# Substitutions in a nanobody against a Gemmatimonadota carrier domain-containing protein

The binder, a nanobody, covers a largely helical face of a carrier domain-containing protein from Gemmatimonadota. This surface combines nonpolar side chains with a serine and several charged residues.

Target sequence: MAGTESRLRALINEHLDLGREPSLDGGFAESGVSSVDAVAFMRIVEREFDVSIPPEDCGKIATFGELVAHLDSKIG

Starting binder: QLQLVESGGGLVQAGGSLRLSCTASGSPHIMGWFRQGPGKEREFVAVIDVSDGSTYYVDSVKGRFTISRDNAKNTLYLQMNSLKSEDTAVYYCAAFTEGQIYFDYWGKGTRVTVSS

All structures and binding outcomes here are computed, not measured. Numbering is sequential along each chain and follows no antibody scheme.

Initially, binder I30 and F96 touch target S35, while binder F44, V47, Y56 and F103 cover the helical stretch bearing target V36, V39, A40 and R43. Binder I101 meets target F28 and I61, and binder Y102 meets target C58 and G59. Binder F34, R42 and W106 surround target P55, and binder D59 forms a salt bridge with target R47. Each round makes substitutions in the template, the best binder so far.

Round 1. The binder bearing S54V + Q100S is predicted to stick to the target less well than the template. The original serine only grazes target V36, and the glutamine only grazes target S35. The variant cannot be placed reliably, and these marginal contacts do not explain the loss.

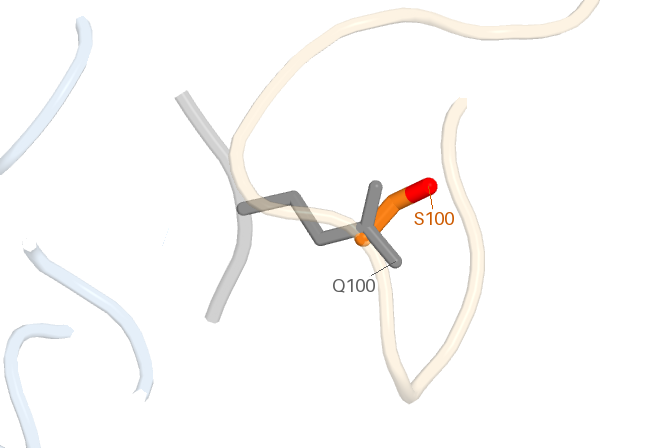
Q100S overlaid on the earlier pose, with the old side chain gray and the new one orange; target residues, blue elsewhere, are too distant to appear. Here and below, any dashes link polar atoms that lie close in one sampled model; some don't hold up in repeat predictions, and the text doesn't count them.

Round 2. With F96L + I101F, predicted affinity increases relative to the template. Leucine keeps the contact with target S35. At binder position 101, phenylalanine retains target F28 and I61 and adds A38 and M42, while the backbone of binder Q100 gains a hydrogen bond to target S35. Fuller coverage of the nonpolar patch may help, although either substitution could be responsible. This variant becomes the template.

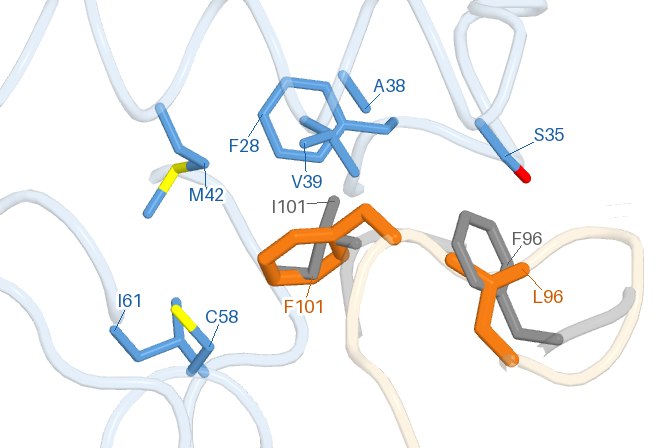
F96L and I101F with target F28, S35, A38, M42 and I61.

Round 3. Compared with the template, I30N + Y56V produces looser modelled binding. Isoleucine rests against target S35, whereas asparagine merely brushes S35 and V36. Valine keeps the tyrosine's contact with target A40 but loses R43, and binder F103 leaves target V39. The lost packing seems to outweigh new contacts from binder D49 and G99.

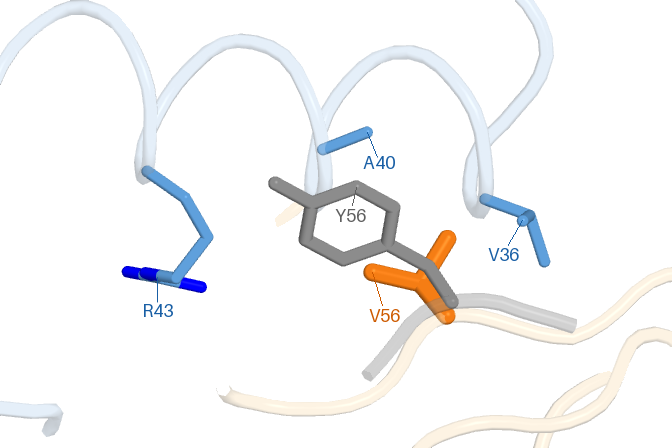
Y56V with target V36, A40 and R43.

Round 4. Owing to Y56W + Q100T, the predicted interaction is severely undermined. In the template, the tyrosine lies against target A40 and R43, and the glutamine's backbone bonds to target S35. Tryptophan may be too bulky, or branched threonine may distort the loop, but no dependable pose distinguishes these possibilities.

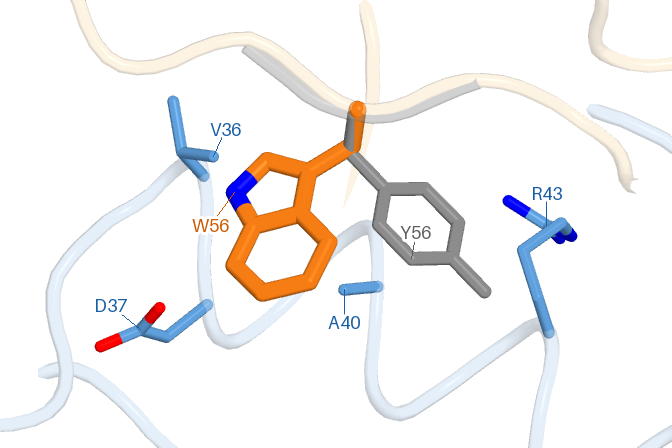
Y56W overlaid on the earlier pose, with target V36, D37, A40 and R43.

Round 5. Variant I30P + V47G behaves in the model as a badly compromised binder. The replaced isoleucine contacts target S35, and the valine contacts target V36 and V39. The new placement is uncertain, but glycine would remove nonpolar packing, and proline could reshape its loop.

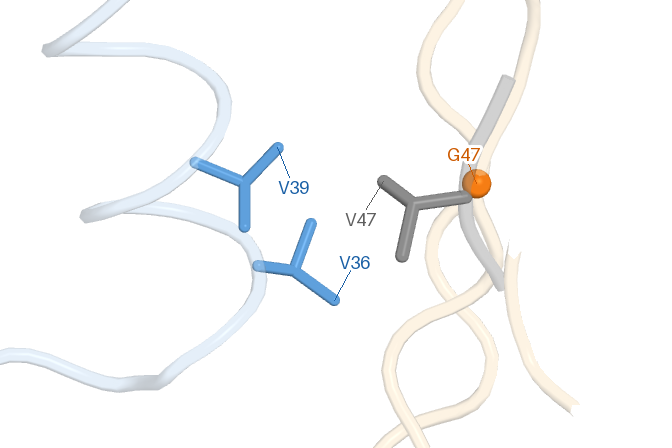
V47G overlaid on the earlier pose, with target V36 and V39.

Round 6. For V47I + S54W, the computed verdict is much worse binding. Both original residues touch target V36, and the valine also touches target V39. No convincing pose emerges, perhaps because the larger side chains crowd this helix.

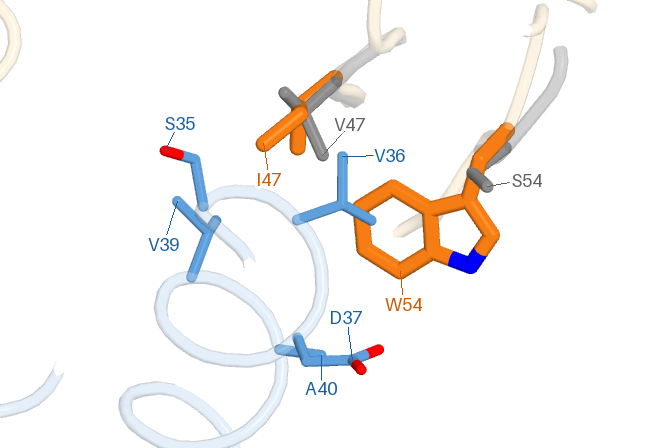
V47I and S54W overlaid on the earlier pose, with target V36, D37, V39 and A40.

Round 7. The binder bearing I30F is predicted to hold the target far less well than the template. This single substitution replaces the isoleucine against target S35 and leaves the binding geometry unresolved. The space beside that serine is probably too tight for an aromatic ring.

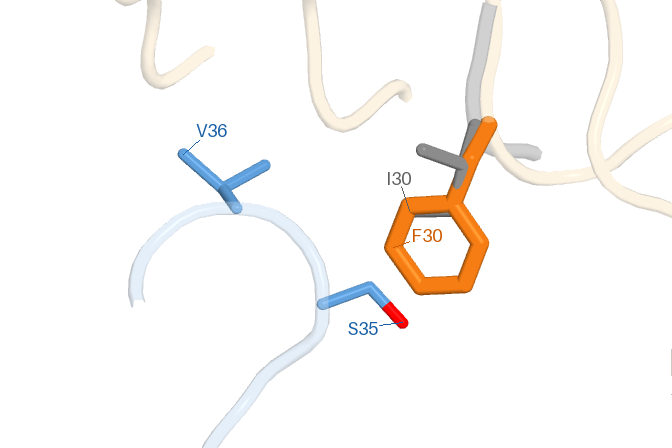
I30F overlaid on the earlier pose, with target S35 and V36.

Round 8. With Y56L + Y102H, computed affinity falls below the template's. Binder Y56 covers target A40 and R43, and binder Y102 covers target C58 and G59. Smaller replacements may cover these surfaces less fully, though their contacts cannot be assigned reliably.

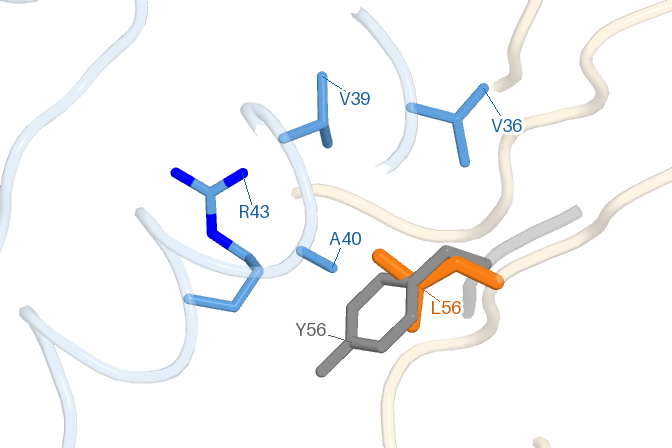
Y56L with target V36, V39, A40 and R43.

Round 9. T55F + Y102S produces looser predicted binding than the template. The threonine hardly reaches target V36, whereas the tyrosine lies on target C58 and G59. Losing that ring is a plausible cause, but the pose is uncertain and the added phenylalanine may also contribute.

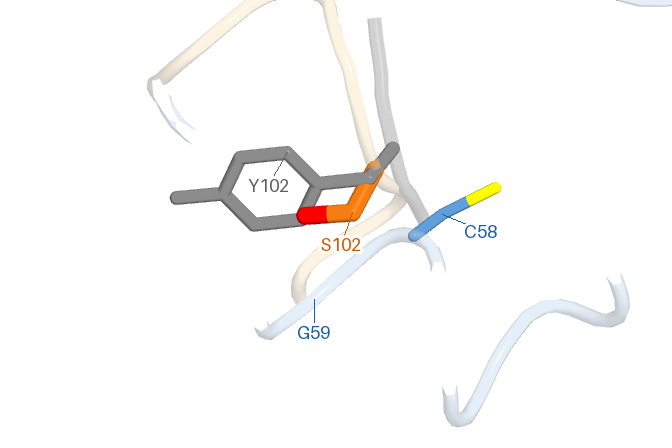
Y102S with target C58 and G59.

Round 10. Through Q100G, the modelled interaction is reinforced. The hydrogen bond to target S35 survives, since it comes from the backbone, and binder F101 gains contact with target V39. Glycine probably lets the loop settle more comfortably against the helix. The substitution joins the template.

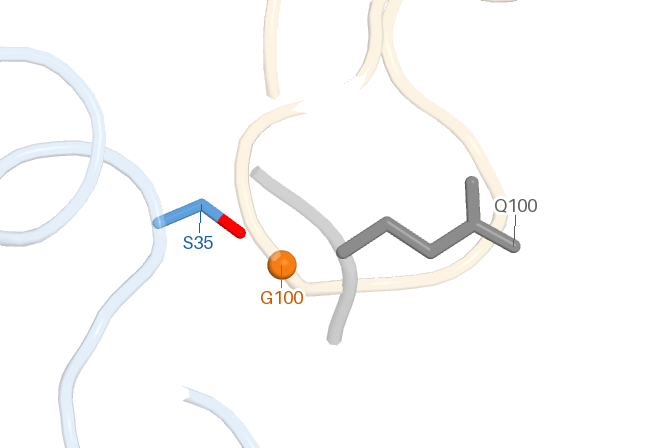
Q100G with target S35.

Round 11. Variant Y56T + Y102D is predicted to be a much poorer binder than the template. It removes the rings covering target A40, R43, C58 and G59, and finds no reliable placement. Lost packing and the cost of burying a charged aspartate could both contribute.

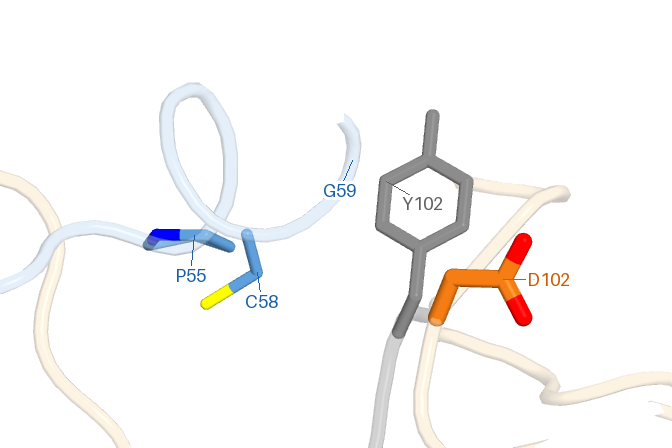
Y102D overlaid on the earlier pose, with target P55, C58 and G59.

Round 12. The computed verdict on V47F + S54L is greatly worsened binding. Phenylalanine keeps the valine's contacts with target V36 and V39, and leucine, like serine, only skims V36. However, the binder shifts: despite new contacts elsewhere, its F34 leaves target P55 and its E41 leaves target S52 and P54. Extra bulk at position 47 may lever it out of place.

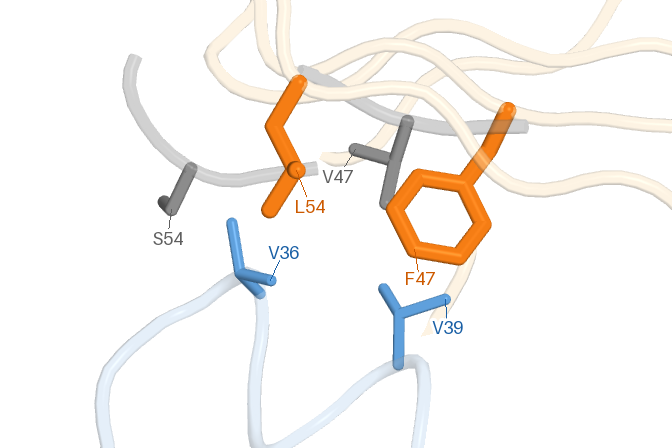
V47F and S54L with target V36 and V39.

Round 13. The binder bearing L96E + F101R is expected to stick far more weakly than the template. The leucine touches target S35, and the phenylalanine sits among target F28, A38, V39, M42, C58 and I61. The variant has no trustworthy pose, but charged groups are likely ill suited to this mostly hydrophobic site.

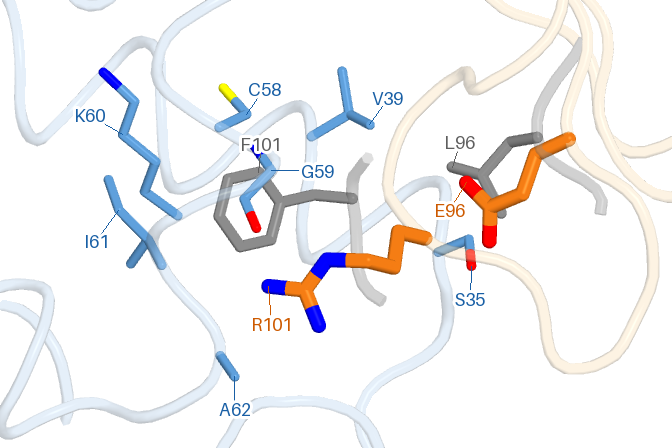
L96E and F101R overlaid on the earlier pose, with target S35, V39, C58 and I61.

Round 14. With I30L + G99L, predicted affinity drops sharply relative to the template. Position 30 still touches target S35, and binder L99 lies against target A29 and S35, where glycine only grazes the serine. Binder H29 gains a hydrogen bond to that serine, but binder L96 loses contact with it and binder F101 leaves target V39. The added bulk may displace more useful packing.

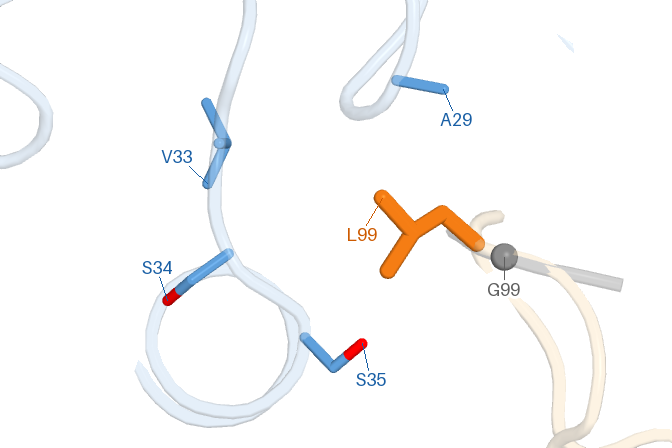
G99L with target A29, V33, S34 and S35.

Round 15. Compared with the template, G100P + F101L + Y102H + D104P produces far looser modelled binding. Binder P100 touches target F28, S35 and A38, but the backbone hydrogen bond disappears, plausibly because proline has no amide hydrogen. Binder L101, H102 and L96 lose target I61, C58 and S35, respectively. Position 104 makes no stable contact before or after, and the individual effects cannot be separated.

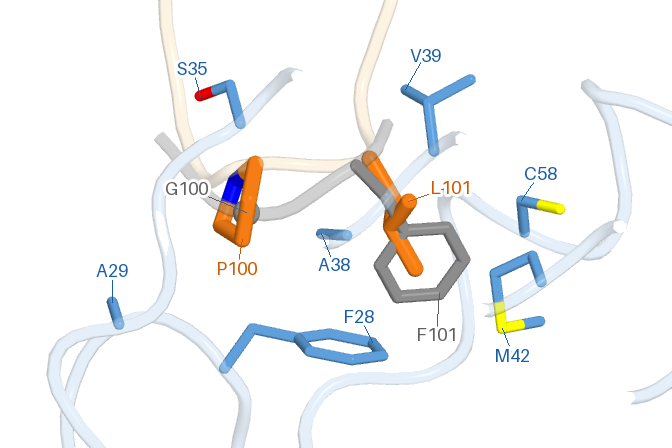
G100P and F101L with target F28, S35, A38, V39 and M42.

Round 16. Owing to G100K + Y102F, the predicted interaction is greatly weakened. Lysine loses the backbone bond to target S35 and only brushes target F28 and G59. The ring at position 102 keeps target C58 but trades G59 for M42 and I53. The whole binder shifts, giving up contacts with target P54 and P55, possibly to accommodate the long lysine.

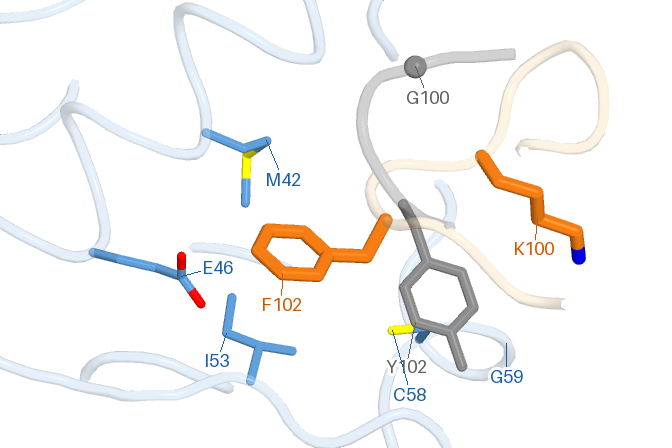
G100K and Y102F, with the old binder overlaid on the new pose, near target M42, I53, C58 and G59.

Round 17. Variant F101I + D104P behaves in the model as an improved binder. Isoleucine, the starting residue, keeps the phenylalanine's contacts except for target I61, and position 104 again has no lasting partner. The contacts do not explain the gain, though proline might stiffen the loop favorably. Both substitutions enter the template.

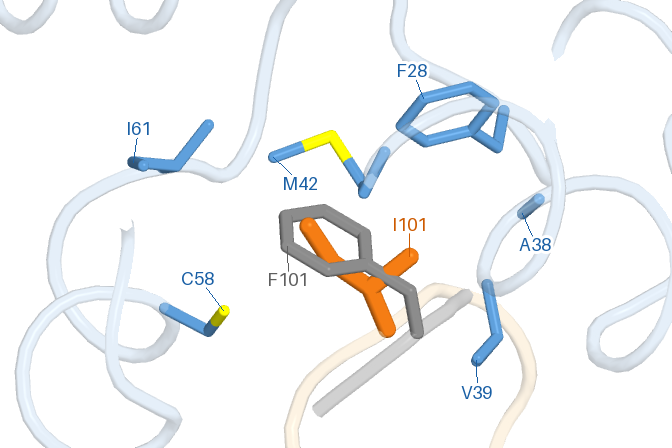
F101I with target F28, A38, V39, M42, C58 and I61.

Round 18. For I30T + S51R + S54H + Y56F, the computed verdict is improved binding. Where serine only skims target V36, binder H54 rests against it and hydrogen-bonds to target D37. Threonine preserves the contact with target S35, and phenylalanine those with target A40 and R43, suggesting that the tyrosine hydroxyl is dispensable. Position 51 still makes no stable contact, while binder I101 regains target I61. The new hydrogen bond may account for the gain, but no substitution is tested alone. All are retained.

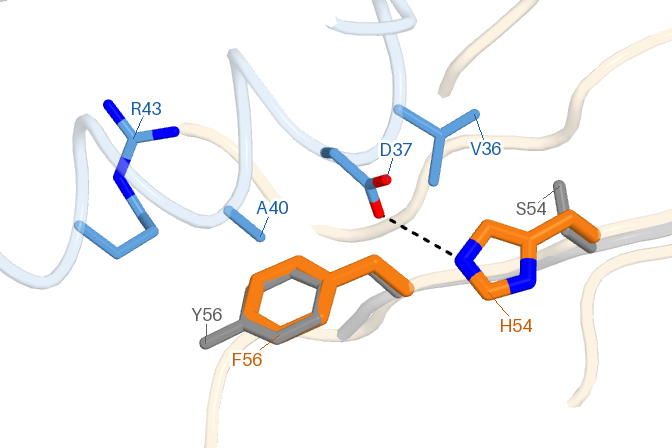
S54H and Y56F with target V36, D37, A40 and R43.

The best design is that of round 18, predicted to bind far better than the start. Its net substitutions are I30T + S51R + S54H + Y56F + F96L + Q100G + D104P.

Final binder: QLQLVESGGGLVQAGGSLRLSCTASGSPHTMGWFRQGPGKEREFVAVIDVRDGHTFYVDSVKGRFTISRDNAKNTLYLQMNSLKSEDTAVYYCAALTEGGIYFPYWGKGTRVTVSS

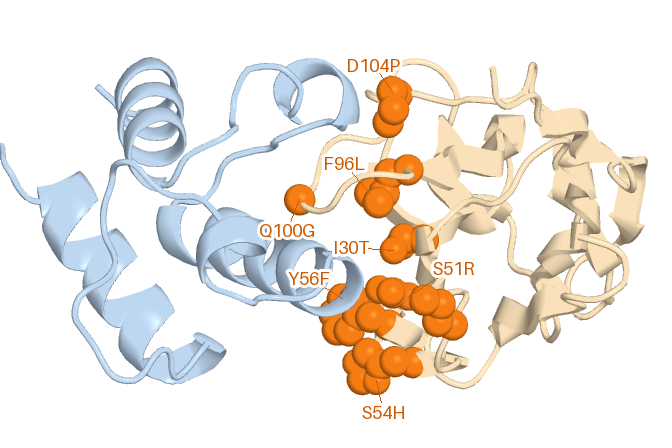
The final complex, with the target pale blue, the binder pale orange and side chains that differ from the start as orange spheres.

The predictions favor a hydrophobic residue, isoleucine or phenylalanine, at binder position 101, against target F28, A38, M42, C58 and I61. Around target S35, they favor threonine or isoleucine at binder position 30, leucine at 96, and glycines at 99 and 100, the latter supplying a backbone hydrogen bond. Along the same helix, the preferred binder has valine at 47, histidine at 54 beside target D37, and phenylalanine or tyrosine at 56, supported by F44 and F103. It keeps Y102 over target C58 and G59, and F34, R42 and W106 around target P55. At the polar edge, binder E41 hydrogen-bonds to target S52 and binder R42 pairs with target E56.

The predictions disfavor phenylalanine at binder position 30. Less certainly, because the evidence comes from combined substitutions, they disfavor resizing position 47, adding bulk at 99, placing proline or lysine at 100, introducing charge at 96 and 101, and shrinking or removing the rings at 56 and 102.